The antibody Fv covers a surface of bacterial acyl carrier protein made up of the N-terminal segment, the last helix with the chain's C-terminus, and a neighbouring stretch where a helix gives way to a loop. Heavy CDR-H3 reaches all of these, with heavy CDR-H1, heavy CDR-H2 and the light chain adding contacts around it.

Target sequence: MSEAAVSTLIPDIKEILAQHGRFPVENLSGADDLYNAGLTSLATVAVMLALEDKFNVEFPDTMIGRRTFRSMESIAEAITQLAA

Starting design: VH: QVQLVESGGGVVRPGRSLRLSCAASGFTLSEYIMNWVRQAPGKGLEWVAYIFGTAGNTYYRDSVKGRFTISRDDSKNTLYLQMNSLRTEDTAVYYCARLSIQEDIRSGLEAYMAVWGLGTTVTVSS VL: DIVMTQSPLSLSVTPGEPASISCRSSQSLLKSNGNTRLDWYLQKPGHSPQLLIYLVSNRFSGVPDRFSGSGSGTEYTLKISRVEAEDVGVYYCMQRRQPPYTFGQGTKLEIK

Co-folded model of the target and the binder:
């Protein structure tokens, strides 16, 4: 049984950002601002859909925005809330 | 070893305040949704509040909203419940509880609330 | 608020016999991702609650296989195939479909 925490979700989130975010992610930490690093509003939608598929969650409209997708940590926290 | 230990309970008169603490060991509080659950003497379980995320998102049951504040100090790995304007109906054992997530290949993420403290007793009486 | 109603509120069981506890919710506990947010707890005398079953039917680690959960929509059941003395306590269902999370009233199980 593998218990997950916010920090244990980061590798999968990073992989999804690498695949769909269309900007370099290798040197980012969990707290780094993804929009400052190059994430665009259009790429955010692709990242969101890939996250929904990976984690079997559905982001409500109230979560779709720069606050949720600002960092890998904020994404992991949103996913944690949705899985709860 | 994962553990939660509550403290700060006591006997107080109505209208007074108490602050409960929940010290966590074996895990980082900010990575989980943390809850307070209470149980009045001889009664069932009643959820009170939760906090999650670095921004400290919170939710409260209606009967405590505006009087209770859930918070945490990440440097001390400690959860708090500030209880103001206490009423006799707030008399209970107060538990902190951690909501955990498990990865499951078939269903993605699954969540459950399995780590509980031993409780701390609050008595509000005239 | 989602109201959780348990029945019976008390039951007395001969050791080795089965027990069944029902829980009804005032609305569906199903989320759009297919999860049904219904958990079961046991509170043994003098102890904190302990998780038995999460998401309707998943036994938590270390919970004996004589415990099983089932149900969907608004109706849920916890079954104990053969009650043992250590099963004495109060059983609670809890919904976490949405805050405020709510518990049933509890079902006290005693040995006859």
């Amino acid at each position: 049984m593998s218990e997950a925490a916010v920090s244990t979700l980061i590798p999968d989130i990073k992989e999804i950002l690498a695949q769909h975010g269309r900007f370099p992610v290798e040197n980012l930490s969990g707290a780094d601002d993804l929009y400052n690093a190059g994430l665009t509003s259009l790429a955010t939608v692709a990242v969101m859909l890939a996250l929904e598929d990976k984690f079997n969650v559905e982001f409500p409209d109230t979560m779709i925005g720069r606050r949720t997708f600002r960092s890998m940590e904020s994404i992991a926290e949103a996913i944690t809330q949705l899985a709860a | 070893q994962v553990q939660l230990v509550e403290s700060g309970g006591g006997v107080v008169r109505p209208g007074r305040s108490l602050r409960l603490s929940c010290a966590a060991s074996g895990f980082t509080l900010s990575e989980y949704i943390m809850n307070w659950v209470r149980q009045a003497p001889g009664k069932g379980l009643e959820w009170v509040a939760y906090i999650f995320g670095t921004a400290g998102n919170t939710y409260y049951r209606d009967s405590v909203k505006g009087r209770f504040t859930i918070s945490r100090d990440d440097s001390k790995n400690t959860l708090y419940l500030q209880m103001n304007s206490l009423r006799t109906e707030d008399t209970a054992v107060y538990y902190c509880a951690r909501l955990s997530i498990q990865e499951d290949i078939r269903s993605g993420l699954e969540a459950y609330m399995a780590v509980w403290g031993l409780g701390t007793t609050v008595t509000v009486s005239s | 608020d989602i109201v959780m109603t348990q029945s019976p509120l008390s039951l007395s069981v001969t050791p080795g016999e089965p027990a069944s506890i029902s829980c009804r919710s005032s609305q569906s506990l199903l989320k759009s991702n297919g999860n049904t947010r219904l958990d079961w707890y046991l509170q043994k005398p003098g102890h904190s609650p302990q998780l038995l079953i999460y998401l309707v039917s998943n036994r938590f680690s270390g919970v004996p296989d004589r415990f099983s959960g089932s149900g969907s929509g608004t109706e849920y059941t916890l079954k104990i195939s053969r009650v043992e003395a250590e099963d004495v306590g109060v059983y609670y269902c809890m919904q976490r479909r949405q805050p405020p999370y709510t518990f049933g009233q509890g079902t006290k199980l005693e040995i006859k």

Every structure and binding effect described here is computed, and none is measured. Residues are numbered sequentially along each chain, without an antibody numbering scheme. Each variant is built on and compared with the baseline, the best design up to that point.

Heavy G53A with heavy S107H is predicted to be severely damaging. In the baseline, heavy Gly53 grazes target Glu77, and heavy Ser107 hydrogen-bonds through its backbone to target Asn56. Both mutations add bulk and might disturb their loops, but the variant cannot be placed reliably on the target, and neither can be blamed alone.

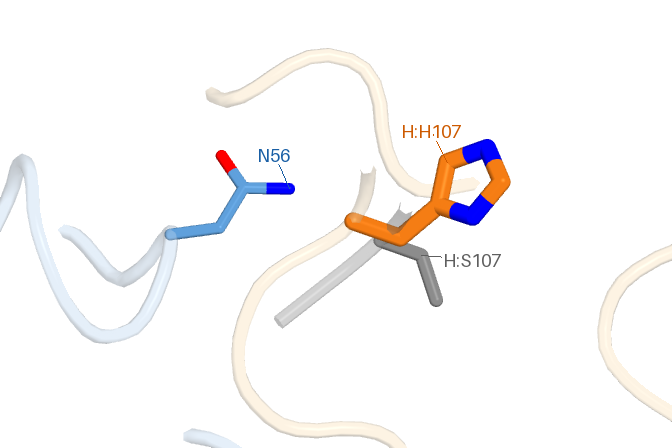
Heavy S107H beside target Asn56, with the old side chain in gray, the new one in orange and the target in blue. In every panel, a dashed line is a polar contact in that particular model; some don't hold up in repeat predictions, and the text doesn't count them.

Predicted affinity falls sharply with heavy I33R and heavy I101P. Heavy Ile101 rests against target Ala4 and Thr80 and shares a main-chain hydrogen bond with Ala4, while heavy Ile33 skims the target's C-terminal end. Proline, lacking an amide hydrogen, could upset that backbone pairing, and arginine could crowd the interface. With no dependable model of the complex, both explanations remain guesses.

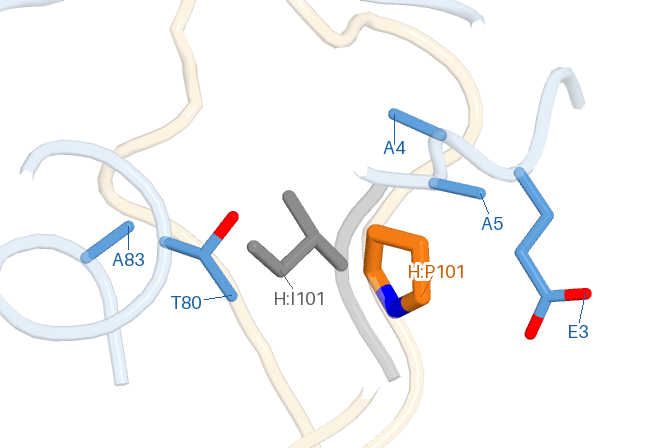
Heavy I101P, overlaid on the baseline's pose, near target Glu3, Ala4, Ala5, Thr80 and Ala83.

With heavy I101F, predicted binding is stronger. Phenylalanine keeps the main-chain bond and the packing against target Ala4 and Thr80, and also reaches Ala83. The larger ring plausibly fills the space between the target's two ends more fully. Heavy Glu31 gains a backbone bond with target Val6, although heavy Ser100 loses its hydrogen bond to target Glu3. The mutation enters the baseline.

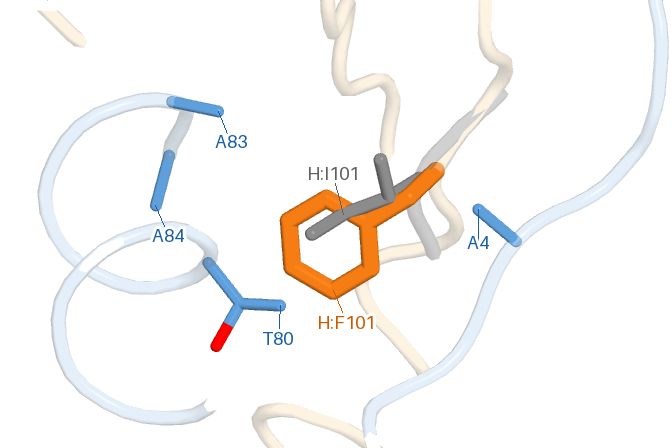
Heavy I101F among target Ala4, Thr80, Ala83 and Ala84.

The pair heavy T54S and light N33S is predicted to be tolerated, leaving binding about the same. Heavy Ser54 retains a hydroxyl and hydrogen-bonds to target Glu77 as threonine does. Light Ser33 gives up a bond to the backbone of target Asn56 but stays against that residue and picks up target Val57. Neither mutation is kept.

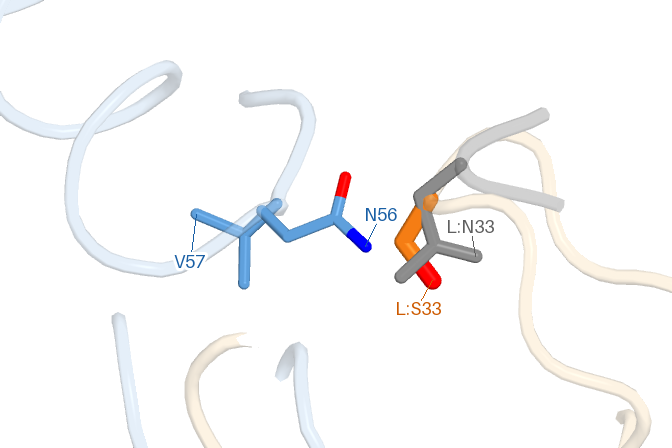
Light N33S next to target Asn56 and Val57.

The heavy E31L variant is expected to be a much weaker binder. In CDR-H1, heavy Glu31 lies along target Ala5, Val6 and Ser7, bonding to the backbone of Val6 and to both backbone and side chain of Ser7. Leucine retains only the Ala5 contact, and CDR-H3 also loses contacts with the target's N-terminus. A carboxylate probably suits this spot because a target helix begins here, exposing amide groups that a hydrocarbon cannot satisfy.

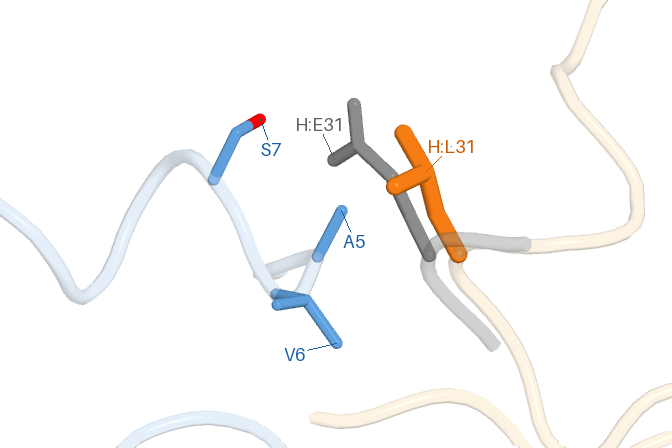
Heavy E31L with target Ala5, Val6 and Ser7.

Heavy Q102R plus heavy I105P leaves predicted affinity essentially unchanged. Heavy Arg102 leans on target Met1 as glutamine does, and heavy position 105 has no persistent target contact either way. Heavy Asp104 slips away from target Met1 at no evident net cost. The baseline stays as it is.

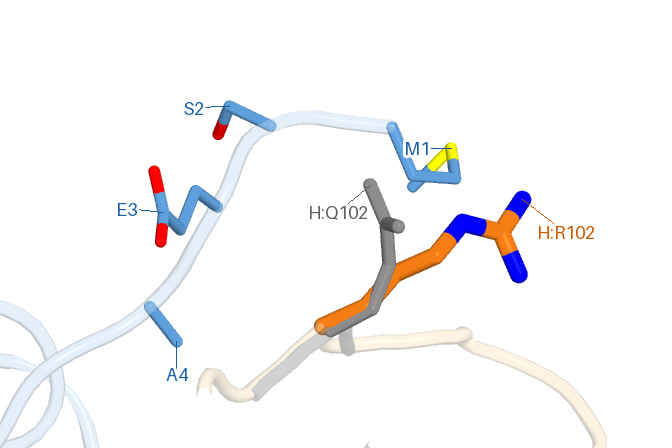
Heavy Q102R alongside target Met1, Ser2, Glu3 and Ala4.

Combining heavy S30D with heavy E103L is predicted to be advantageous. Heavy Glu103 lies against target Ala4 and Leu9, with its negative charge near that of target Asp12. Leucine keeps the main-chain bond to target Ser2 and settles against target Phe55 instead. Heavy position 30 only brushes target Val6, before and after. Exchanging repulsion for hydrophobic contact is a likely explanation, though this variant does not separate the mutations. Both are carried forward.

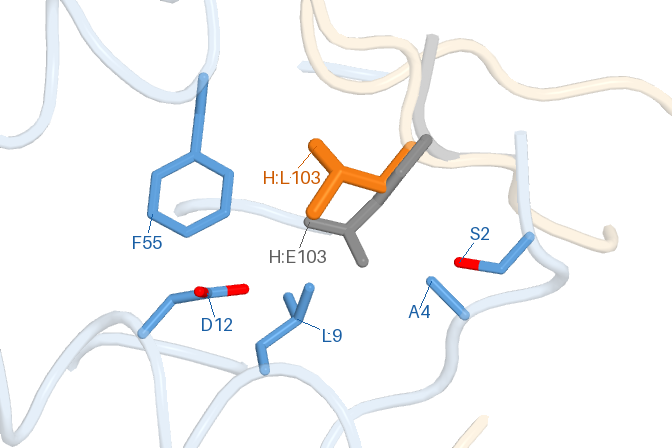
Heavy E103L with target Ser2, Ala4, Leu9, Asp12 and Phe55.

Predicted binding is far weaker when heavy F101N accompanies light Y101F. Asparagine puts a small polar group where the heavy Phe101 ring meets target Ala4, Thr80 and Ala83. Light Tyr101, which loses its hydroxyl, has only a glancing contact with target Ala84. Lost hydrophobic packing is a reasonable suspicion, but no trustworthy bound arrangement emerges, and the light mutation may contribute.

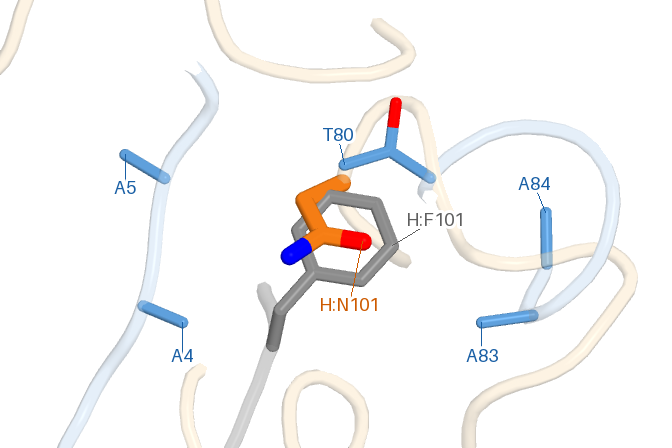
Heavy F101N, superimposed on the baseline's pose, near target Ala4, Ala5, Thr80, Ala83 and Ala84.

On its own, light N33D is predicted to be damaging. Light Asn33, in CDR-L1, hydrogen-bonds to the backbone of target Asn56. Aspartate stays against that residue but bonds through its own backbone instead. Serine also loses the original bond yet is tolerated in its paired variant, so the added negative charge on an acidic target may be the greater problem. Asparagine stays.

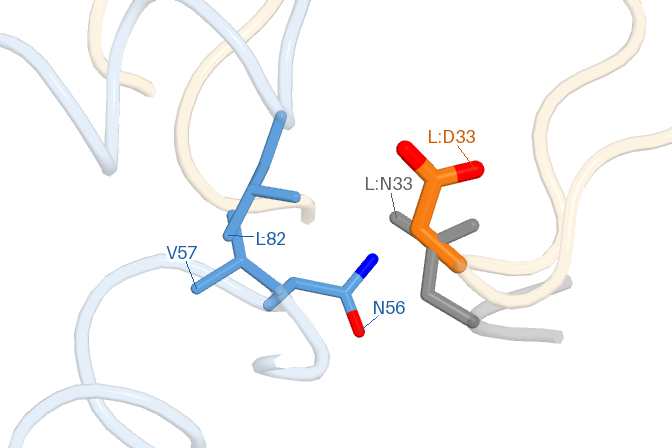
Light N33D near target Asn56, Val57 and Leu82.

With heavy F101I, which restores the starting residue, predicted affinity falls steeply. Isoleucine holds on to target Ala4 and Thr80 and adds Ala5 and Leu9, but no longer reaches Ala83. Heavy Phe52 gains packing, while heavy Thr54 loses a hydrogen bond to target Glu77 and heavy Leu109 parts from target Thr80. The interface appears to shift, and the new contacts do not seem to make up for the ring.

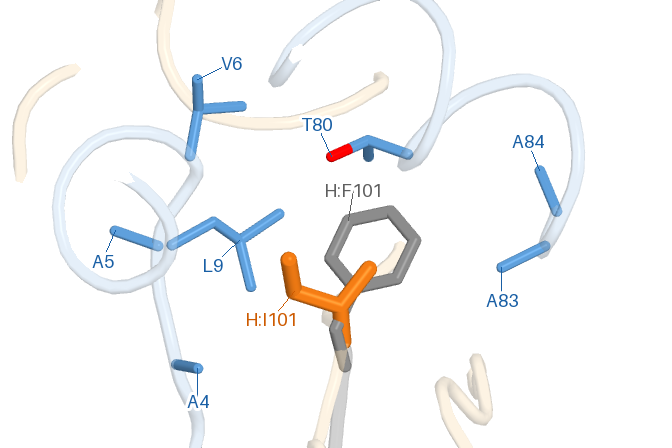
Heavy F101I amid target Ala4, Ala5, Leu9, Thr80 and Ala83.

Heavy L99I is expected to give a stronger binder. Both side chains sit against target Ala84, the C-terminal residue, and no contact changes elsewhere, so the contacts do not explain the gain. Branching closer to the backbone might steady this part of CDR-H3. Heavy Ile99 joins the baseline.

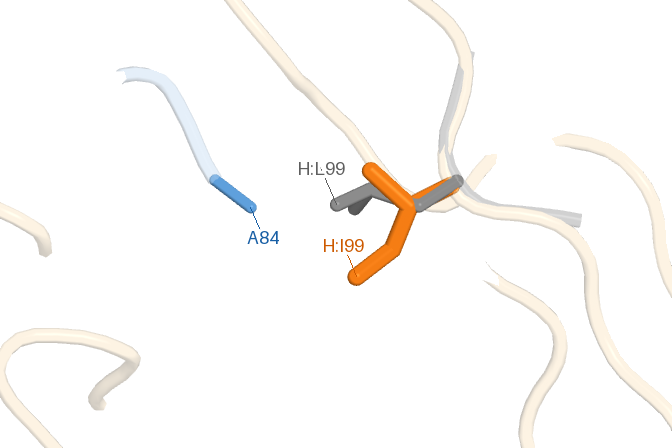
Heavy L99I beside target Ala84.

Predicted affinity rises with heavy D30S, a return to the starting serine. Either residue makes only marginal contact with target Val6, leaving no direct explanation, although shedding a negative charge could help against this target. Serine is retained. The result suggests that the earlier paired gain comes from heavy E103L.

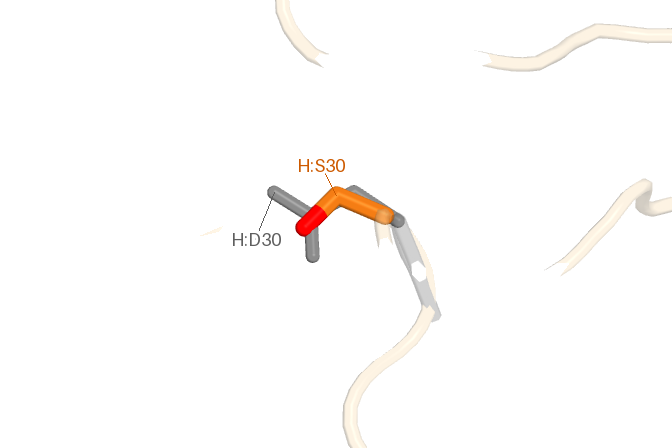
Heavy D30S, with no target residue close enough to be drawn.

For heavy F101L, predicted binding is weaker. Leucine preserves the backbone bond and the contacts with target Ala4 and Thr80 but, like isoleucine, falls short of Ala83. Light Arg37 also loses its bond to the target Ala83 backbone, and heavy Glu31 its main-chain bond with target Val6. Hydrophobicity alone appears insufficient here without the ring's reach and shape. Phenylalanine stays.

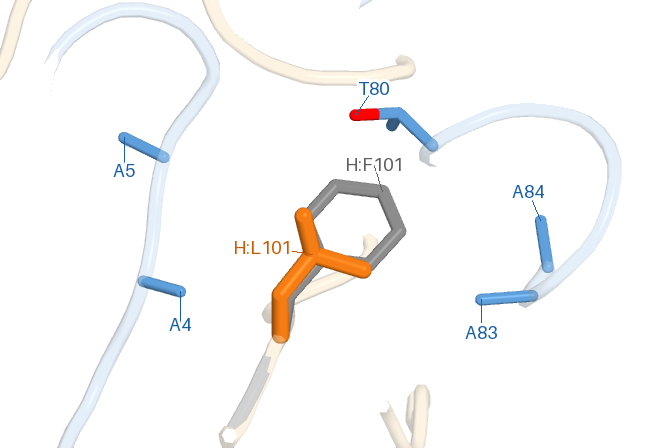
Heavy F101L with target Ala4, Ala5, Thr80, Ala83 and Ala84.

Together, heavy E31S and heavy Y32F are predicted to be highly damaging. Heavy Ser31 keeps the main-chain bond with target Val6 but loses the packing on Ala5 and Ser7 and the hydrogen bonds to Ser7. Heavy Phe32 meets target Ala5 as tyrosine does, while heavy Leu103 loses its backbone bond with target Ser2. The effects cannot be separated, but the loss of the target Ser7 bonds echoes heavy E31L. The baseline is unchanged.

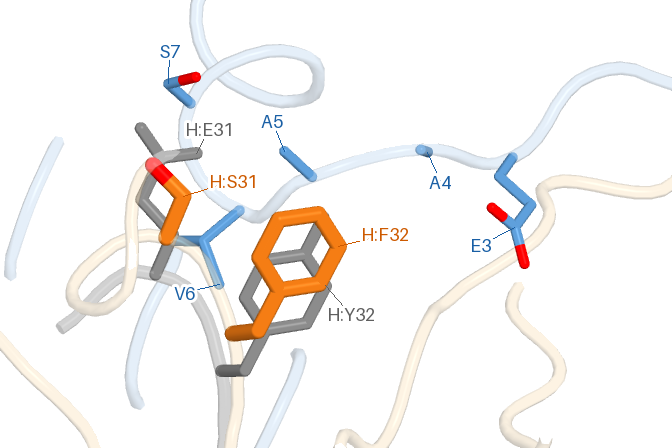
Heavy E31S and heavy Y32F along target Glu3, Ala4, Ala5, Val6 and Ser7.

The variant carrying heavy Q102L and heavy E110I is expected to be a stronger binder. Heavy position 102 still rests on target Met1, heavy position 110 still only grazes it, and heavy Ala111 gains contact with target Ala83. More hydrophobic surroundings may suit the methionine, and removing a carboxylate may help, but neither mutation can be credited alone. Both are kept.

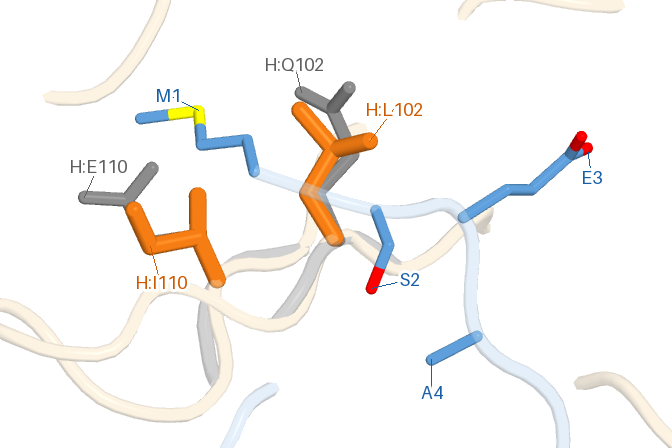
Heavy Q102L and heavy E110I near target Met1, Ser2, Glu3 and Ala4.

This last baseline is the best design overall, with predicted binding far stronger than at the start. It carries heavy L99I, I101F, Q102L, E103L and E110I, all in CDR-H3.

Final design: VH: QVQLVESGGGVVRPGRSLRLSCAASGFTLSEYIMNWVRQAPGKGLEWVAYIFGTAGNTYYRDSVKGRFTISRDDSKNTLYLQMNSLRTEDTAVYYCARISFLLDIRSGLIAYMAVWGLGTTVTVSS VL: DIVMTQSPLSLSVTPGEPASISCRSSQSLLKSNGNTRLDWYLQKPGHSPQLLIYLVSNRFSGVPDRFSGSGSGTEYTLKISRVEAEDVGVYYCMQRRQPPYTFGQGTKLEIK

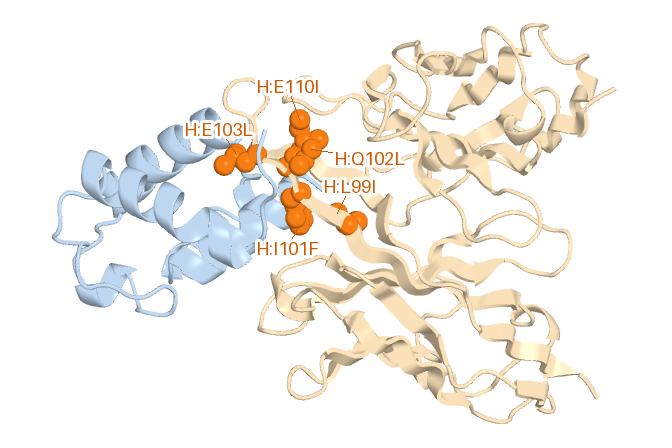
The whole final complex, with the target in pale blue, the binder in pale orange and the side chains that differ from the start as orange spheres.

Against this target, the predictions favor a hydrophobic CDR-H3 surrounded by polar anchors. Heavy position 101 does best with phenylalanine, which spans target Ala4, Thr80 and Ala83 while its backbone pairs with Ala4. Heavy Leu103 and Leu109 cover target Phe55, and isoleucine is preferred to leucine at heavy position 99. Nonpolar residues at heavy positions 102 and 110, near target Met1, are favored as a pair.

Among the anchors, the best supported is heavy Glu31, whose carboxylate meets the start of the target helix at Ser7. A small hydroxyl side chain serves at heavy position 54, facing target Glu77, and a neutral polar one at light position 33, facing target Asn56. Light Arg37 and Arg96 hydrogen-bond to the target's C-terminal backbone, though no variant tests them. The predictions argue against smaller or polar replacements for heavy Phe101, against giving up the hydrogen bonds of heavy Glu31, and against acidic side chains at heavy position 30, light position 33 and probably heavy position 103.